Computational notebook: a nanobody against an AraC/XylS-type domain

The target is the HTH araC/xylS-type domain-containing protein from Nocardia sp. MDA0666, and the sequence shown may be one domain of it.

Target sequence, numbered sequentially from 1: MVRSLVRQVGELHAGHGDWTAVDFAVAYSSALVLLDGALNHDRTRVAAGGRYANLAARAREVMEIHAGDSRLTPDAVAGLCGCSRRTLHSALTEATGLAPAALLRTIRLDRARRRLSSPLPVDMDTVAHQAGFTTTRRFREAFQRRYGRSPEQMRAELYGP

Starting nanobody, also numbered sequentially from 1: QVQLAESGGGLVQAGGSLRLSCAASGRISNLGFMGWFRQAPGKERDFVAGILWSSGYAYYADSVKGRFTITRDNYKNTLYLQMDSLKPEDTAVYYCKGVYSDDGDDDSEEVWGQGTLVTVSS

In silico complex, binder last:
Amino acid sequence: MVRSLVRQVGELHAGHGDWTAVDFAVAYSSALVLLDGALNHDRTRVAAGGRYANLAARAREVMEIHAGDSRLTPDAVAGLCGCSRRTLHSALTEATGLAPAALLRTIRLDRARRRLSSPLPVDMDTVAHQAGFTTTRRFREAFQRRYGRSPEQMRAELYGP
Amino acid sequence: QVQLAESGGGLVQAGGSLRLSCAASGRISNLGFMGWFRQAPGKERDFVAGILWSSGYAYYADSVKGRFTITRDNYKNTLYLQMDSLKPEDTAVYYCKGVYSDDGDDDSEEVWGQGTLVTVSS
């Protein structure tokens, strides 16, 4: 298990060409969460079987690949995974503690935050659309809830007025 | 609001081919996913293949990879399933599924077609 975590961190680092300090901190924190989950998950799930674990992993992969498509909804994820909305909900809640909509929103917000950290000029309508939000208003509301500030405020804190 | 109409089912001998069609009509501008599911007698409805409508990315069940091909026609709003090298175990009612949402609504809805029977004789 420790060897697996070290390999995973190494693979993340090797696959990233232009990492910022923020990117590395996010990757490191994610690796620590995976290690904690693996230790607890492995001990409690050996007898339960892998169907929901496989489904949850597939659903997360679908979400990561397609989050930028605003037409990707929890029902579309369930469709692409070949399962019902209810089964998807059970699998993701069990694996992540999050409902499918909440997980997808988290993934979208993390993508948007990374875009806002770029020194390149940003247009908030474009950032919202590329992150997979249907409207900029919904993007701002979700962003505020997650990060405690608007996207404009976070951008200003990085690059000033 | 979205209606789905399947066609192309029938009787075919093992090793043969069929092409299923699913035409979508109504408020299709919000269509996100379309796919094929099948239900053999006494079994659950199983995923066959699906496509994310906007990008065209296709996903397949392991049991049909290499034999079935899913495609879409954006102009006709029609989903196709080309089924080659058919086996008796492919015998089922094939259902088209669509997922769409209304403008300004975060929720989405599933729509199913009526189904088309595919029988593969040995």

All structures and binding effects here are computed, the effects being judged from a model's score for the interface; nothing is measured.

1. The first candidate carries the replacement Gly50Leu, in CDR2. Its predicted affinity falls sharply, and the starting design remains the reference. In the reference, Gly50 makes only slight contact with the target's Leu80, a helix residue. With Leu50 the model no longer places the nanobody confidently, so no new contacts can be read. Glycine has no side chain and leucine has a sizeable one, so crowding against the target is a likely reason.

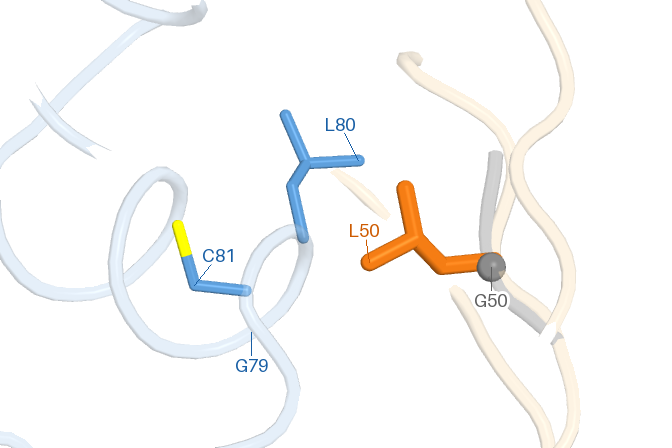
Gly50Leu laid onto the earlier design's pose, with the old side chain gray, the new one orange and the target's Gly79, Leu80 and Cys81 blue. Throughout, dashed lines are the polar contacts of just the one model drawn; the text counts only contacts that most of the models share.

2. Next comes Tyr57Ile, also in CDR2. This candidate is inferior to the reference by the score, and the replacement is dropped. Tyr57 lies against the target's His66 in the reference, one ring beside another. Isoleucine is greasy but has no ring, and the modelled complex loses its confident placement. The loss of an aromatic partner for His66 probably contributes.

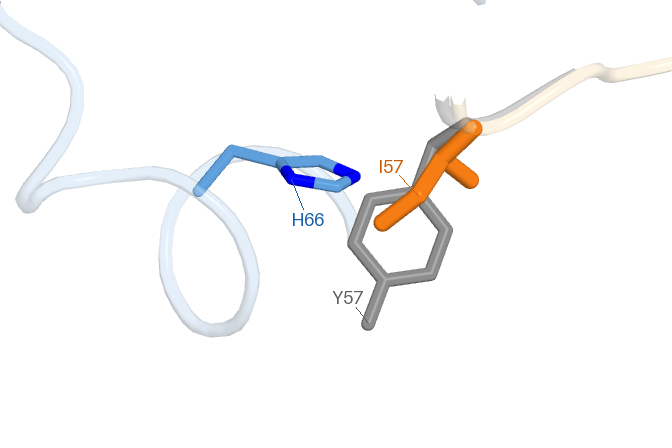
Tyr57Ile laid onto the earlier design's pose, beside the target's His66.

3. In CDR3, Val99Ser exchanges a hydrophobic side chain for a small polar one. The change is expected to reduce affinity, and the reference stands. Val99 rests against the target's Asp75 before the change; afterwards there is no reliable pose from which to read what Ser99 does. Serine offers less nonpolar surface than valine, which may weaken the packing here, even though the neighboring target residue is itself charged.

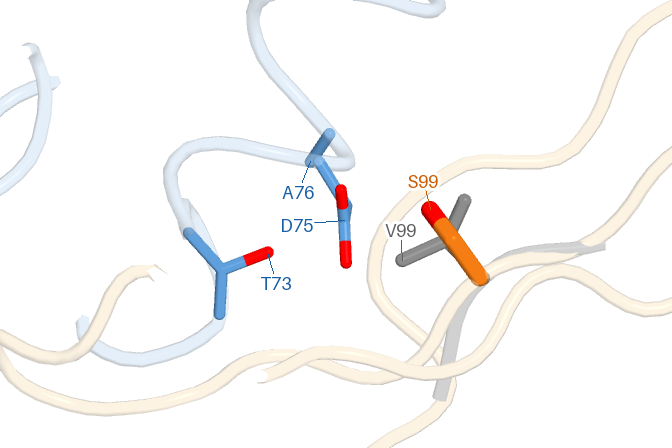
Val99Ser laid onto the earlier design's pose, near the target's Thr73, Asp75 and Ala76.

4. Ser54Asp places a negative charge in CDR2. By the score this candidate is far inferior, so Ser54 stays. In the reference, Ser54 hydrogen-bonds to the target's Asp69, in a loop. Asp54 would bring a second acid to that spot, and the model finds no dependable arrangement for it. Repulsion between like charges is the plausible cause.

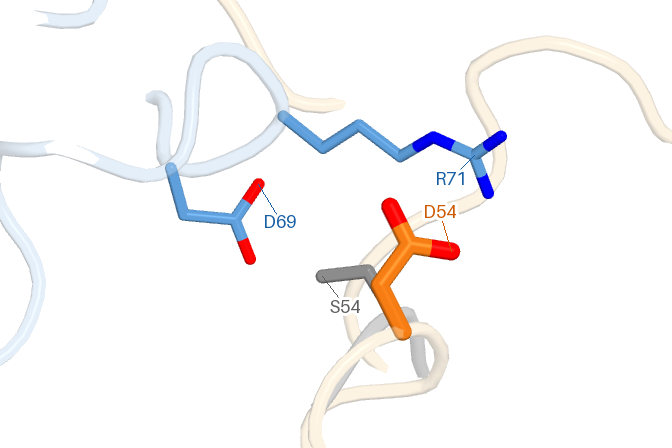
Ser54Asp laid onto the earlier design's pose, near the target's Asp69 and Arg71.

5. Two CDR1 replacements arrive together: Ser29Gln and Phe33Trp. Predicted affinity falls, and neither is carried forward. In the reference, the backbone of Ser29 hydrogen-bonds to the target's Arg71, while Phe33 packs against Ala76, Gly79 and Leu80 on the target's helices. The pair leaves the model without a confident pose. Tryptophan is larger than phenylalanine and may not fit the same space, but glutamine could equally be at fault; this candidate cannot separate them.

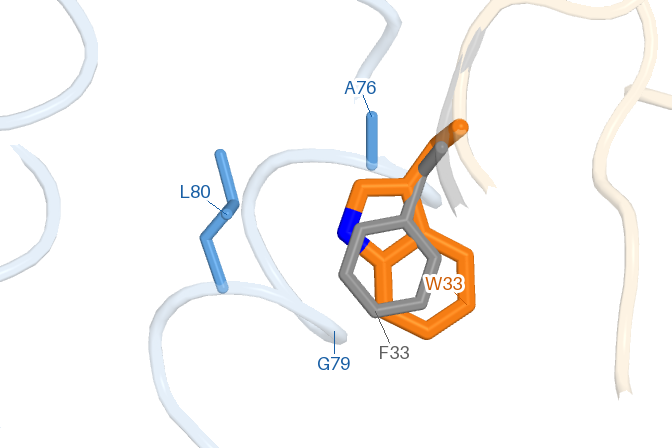
Phe33Trp in close-up, with the target's Ala76, Gly79 and Leu80.

6. Ser108His changes a small CDR3 residue into a much larger one. It is expected to reduce affinity greatly, and the reference is unchanged. Ser108 both hydrogen-bonds to and packs against the target's Asp75. Histidine could in principle also bond to an acid, yet the predicted complex becomes uncertain. Its bulk is the likelier problem at a contact that serine makes at close quarters.

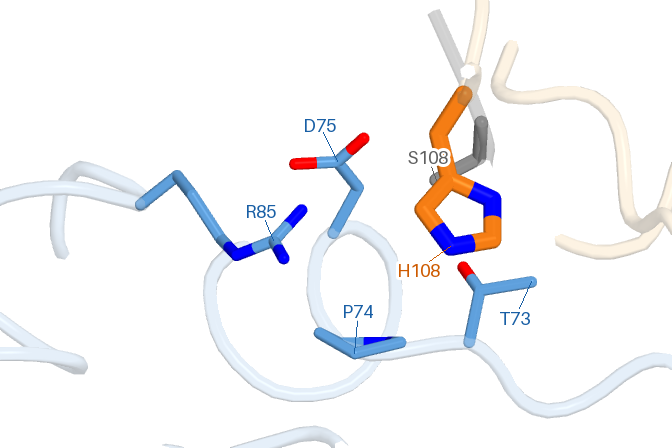
Ser108His in close-up, near the target's Thr73, Pro74, Asp75 and Arg85.

7. Leu31Ile is a subtle replacement in CDR1, between two hydrophobic side chains of equal size. Predicted affinity nonetheless rises strongly, and Ile31 enters the reference. Before and after, the contact is the same: the backbone of residue 31 hydrogen-bonds to the target's Arg71. The contacts therefore do not explain the gain. Isoleucine branches nearer the backbone, so a steadier loop is possible, but that is only a guess.

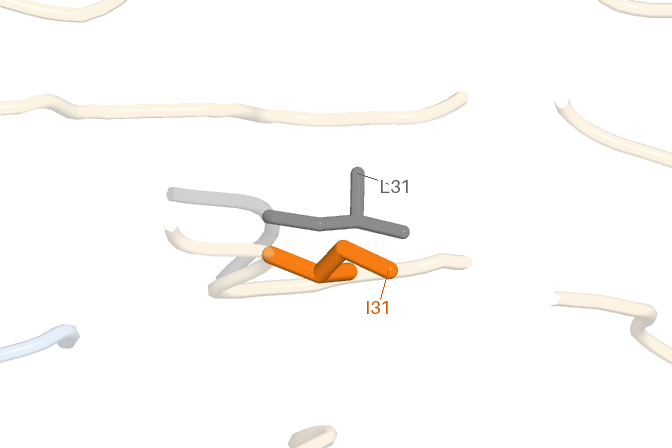
Leu31Ile, with the old binder laid onto the new pose and no target residue close enough to be drawn.

8. The next candidate combines Asn30Arg in CDR1 with Asp102Gly in CDR3. It is superior to the reference by the score, and both replacements are kept. Asn30 has only a light touch on the target's Arg71; the side chain of Arg30 hydrogen-bonds to the backbone of the target's Ser70, though it also sits near the like-charged Arg71. Residue 102 has no steady target contact in either version. Elsewhere, the binder's Asp106 gains a salt bridge with the target's Arg85, while Ser54 loses its hydrogen bond to Asp69. The new polar contacts may outweigh the lost one, but the share owed to each replacement is unknown.

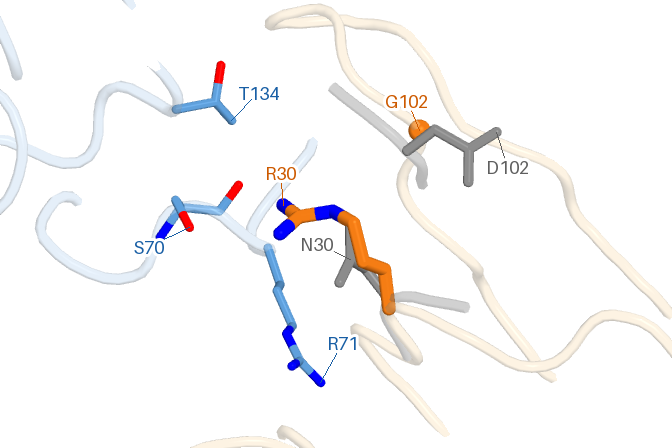
Asn30Arg and Asp102Gly, with the old binder laid onto the new pose, near the target's Ser70, Arg71 and Thr134.

9. Ser54Arg returns to the CDR2 position just loosened. The replacement is expected to enhance affinity, and Arg54 joins the reference. Ser54 by now only grazes the target's Asp69 and Arg71, whereas Arg54 packs against Asp69. A long, positive side chain suits an acidic neighbor, which is consistent with the poor score of aspartate at the same position.

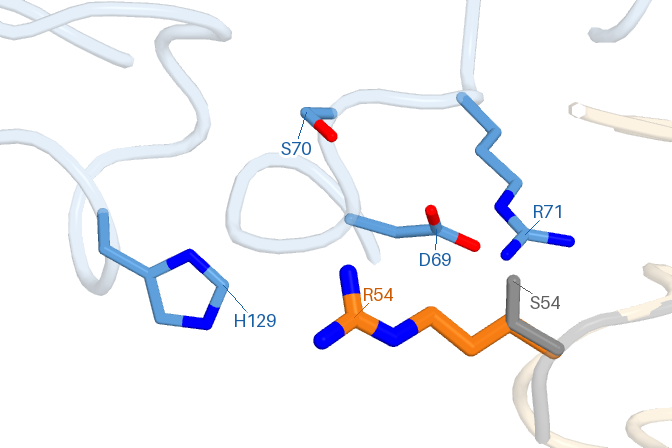
Ser54Arg in close-up, near the target's Asp69, Ser70, Arg71 and His129.

10. Gly32Ala adds a single methyl group in CDR1. Predicted affinity is essentially unchanged, and the reference keeps Gly32. Where glycine lightly meets the target's Arg71, Ala32 packs against it. At the same time, the binder's Leu52 gives up its packing on the target's Leu72. One contact gained and one lost may roughly cancel.

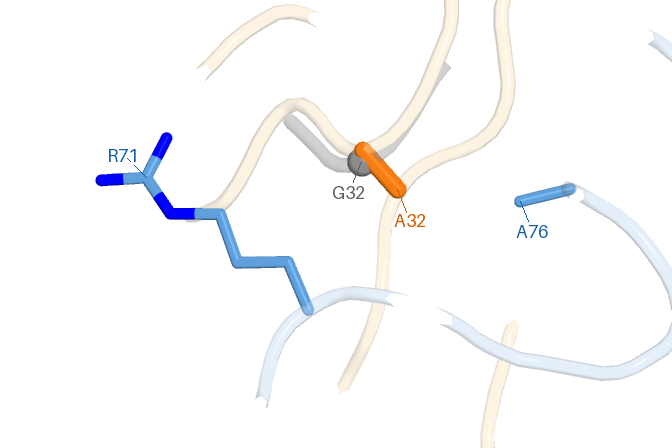
Gly32Ala in close-up, near the target's Arg71 and Ala76.

11. Here Gly32Ala is tried again, now with Asp105Glu in CDR3. By the score the pair is level with the reference, and neither replacement is adopted. Ala32 again packs on the target's Arg71. The binder's Asp105 has a salt bridge with the target's Arg105; Glu105 keeps it and adds packing against the same residue. The binder's Arg54 also forms a salt bridge with the target's Asp69. These extra contacts look favorable, yet they bring no clear predicted benefit, and the contacts do not say why.

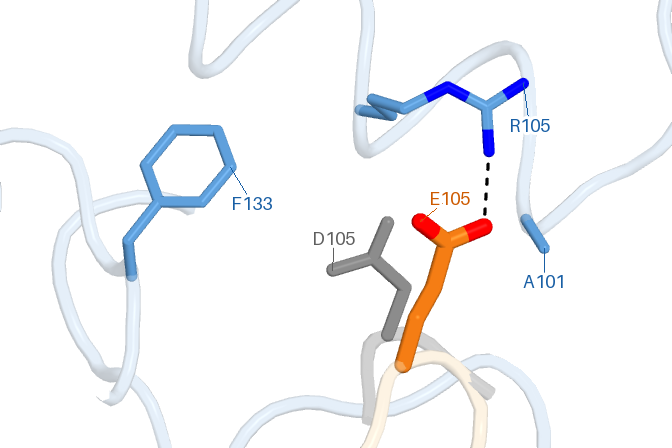
Asp105Glu in close-up, near the target's Ala101, Arg105 and Phe133.

12. Asp105Glu is now tested alone. No real difference in predicted affinity appears, so Asp105 remains. Glu105 holds the salt bridge with the target's Arg105 and packs against it as well, just as in the pair. Both side chains carry the same negative charge, and that shared feature probably matters more here than the extra length of glutamate.

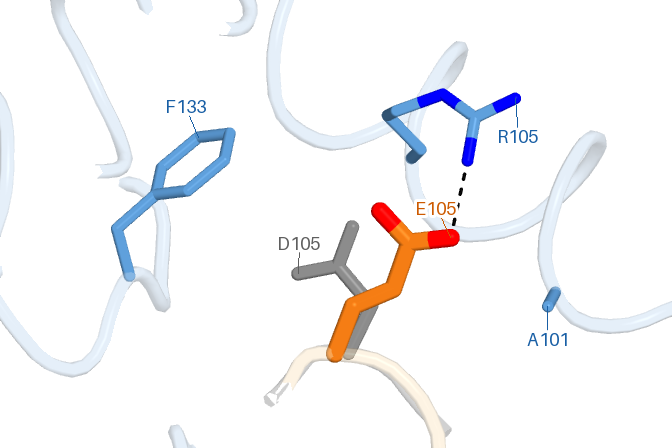
Asp105Glu as a single replacement, near the target's Ala101, Arg105 and Phe133.

13. Gly50Ala puts the smallest possible side chain at the CDR2 position where leucine was tried. Affinity is again expected to drop severely, and Gly50 stays in the reference. The glycine still lies lightly against the target's Leu80, and with Ala50 the confident pose disappears. Since even a methyl group is poorly tolerated, tight space near the helix is a reasonable inference.

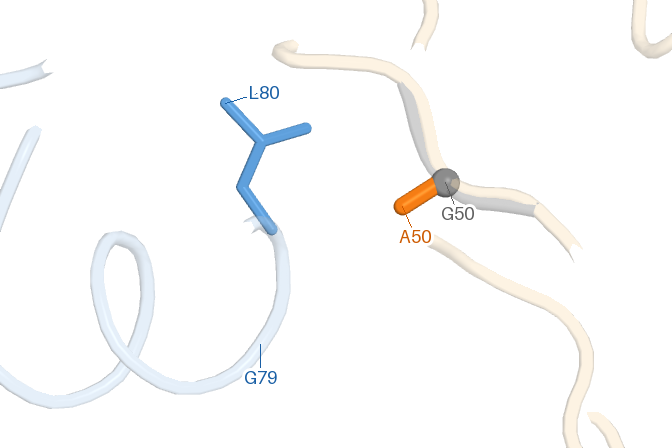
Gly50Ala laid onto the earlier design's pose, near the target's Gly79 and Leu80.

14. Ser101Glu introduces an acid into CDR3. This candidate is far inferior to the reference by the score, and it is set aside. Ser101 packs against the target's Arg71, so a negative charge might seem welcome. Instead, the model loses its confident placement of the complex. Opposite charge alone evidently does not secure a good prediction; glutamate's greater size may be a burden, but no contact shows this.

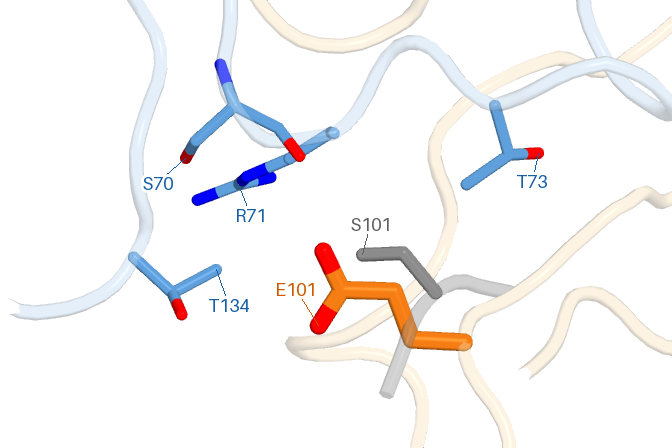
Ser101Glu laid onto the earlier design's pose, near the target's Ser70, Arg71, Thr73 and Thr134.

15. Phe33Thr in CDR1 is paired with Ser101Ala in CDR3. Predicted affinity falls steeply, and the reference keeps Phe33 and Ser101. Thr33 still packs on the target's Ala76, Gly79 and Leu80, and its side chain hydrogen-bonds to the backbone of Ala76. Ala101 still packs on Arg71. The binder's Phe47 gains packing on Leu80 and Cys81, and its Arg54 a salt bridge with Asp69. Against this, Val99 loses its packing on Ala76, and the backbone of Asp103 loses hydrogen bonds to the target's Thr134 and Arg138. The smaller, non-aromatic threonine may fill the site less well, but the two replacements cannot be judged apart.

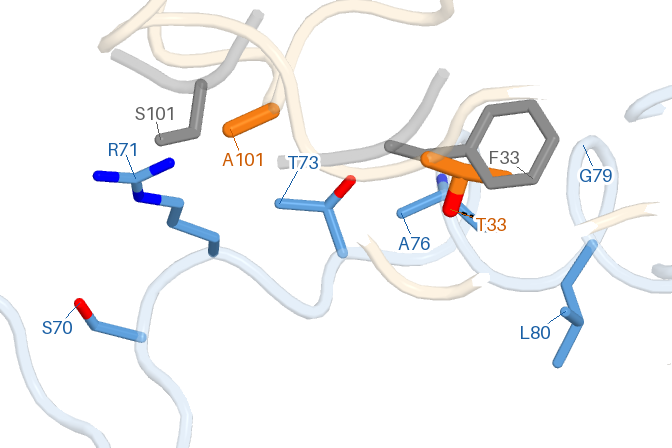
Phe33Thr and Ser101Ala in close-up, near the target's Ser70, Arg71, Thr73, Ala76, Gly79 and Leu80.

16. Ile31Leu restores the original CDR1 residue within the improved design. The candidate is expected to bind much more weakly than the reference, which retains Ile31. The backbone hydrogen bond from residue 31 to the target's Arg71 persists. Farther off, the binder's Tyr57 loses packing on Leu80, and Ser108 loses a hydrogen bond to Thr73. These losses fit the lower score, though how residue 31 causes them is not evident. The preference for isoleucine now appears in both backgrounds.

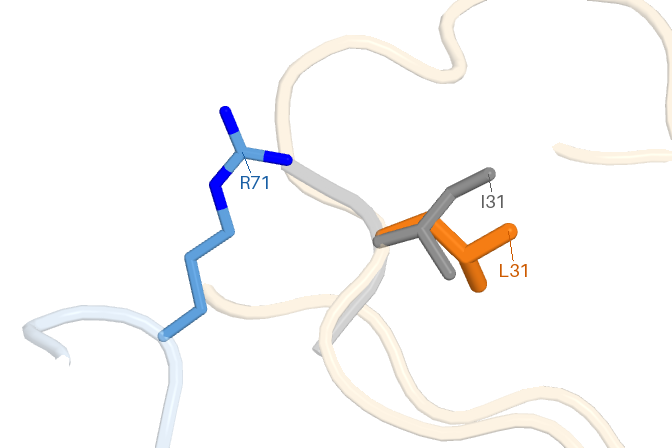
Ile31Leu in close-up, with the target's Arg71.

The overall best is the design from the ninth entry, with Asn30Arg, Leu31Ile, Ser54Arg and Asp102Gly. Its predicted affinity is far above that of the starting nanobody, and its modelled interface is confident.

Final nanobody: QVQLAESGGGLVQAGGSLRLSCAASGRISRIGFMGWFRQAPGKERDFVAGILWRSGYAYYADSVKGRFTITRDNYKNTLYLQMDSLKPEDTAVYYCKGVYSGDGDDDSEEVWGQGTLVTVSS

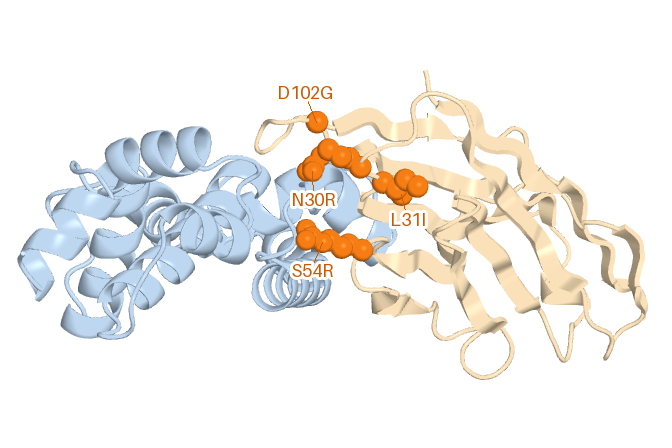
The whole final complex, with the target pale blue, the binder pale orange, and the side chains that differ from the start shown as orange spheres.

What this target wants from a binder, as far as the predictions show, is a close nonpolar fit on its helices, framed by well-placed polar contacts. Around the target's Ala76, Gly79 and Leu80, they favor Phe33; both alternatives score worse, though each was tested with a second replacement. Gly50 should stay bare, since alanine and leucine both fail badly. Tyr57 is favored beside His66 and Leu80, and Val99 beside Asp75 and Ala76. Leu52 and Tyr59 also pack on Leu80 but remain untested.

Charge needs matching to place. Near the target's Asp69, position 54 favors arginine over serine and strongly disfavors aspartate. Asp105 and Asp106 pair with the target's Arg105 and Arg85; glutamate serves equally well at 105, while 106 is untested. An acid is not welcome beside every arginine, as Ser101Glu near Arg71 shows. Ser108 is best left small and polar near Thr73 and Asp75, judging by the one alternative tried.

In CDR1, isoleucine at 31 is clearly favored over leucine, for reasons the contacts leave open. Gly32 tolerates alanine without gain. Arg30 and Gly102 are favored only as a pair. The predictions thus advise against added bulk at Gly50, like charge near Asp69, and the assumption that more contacts always mean a better score.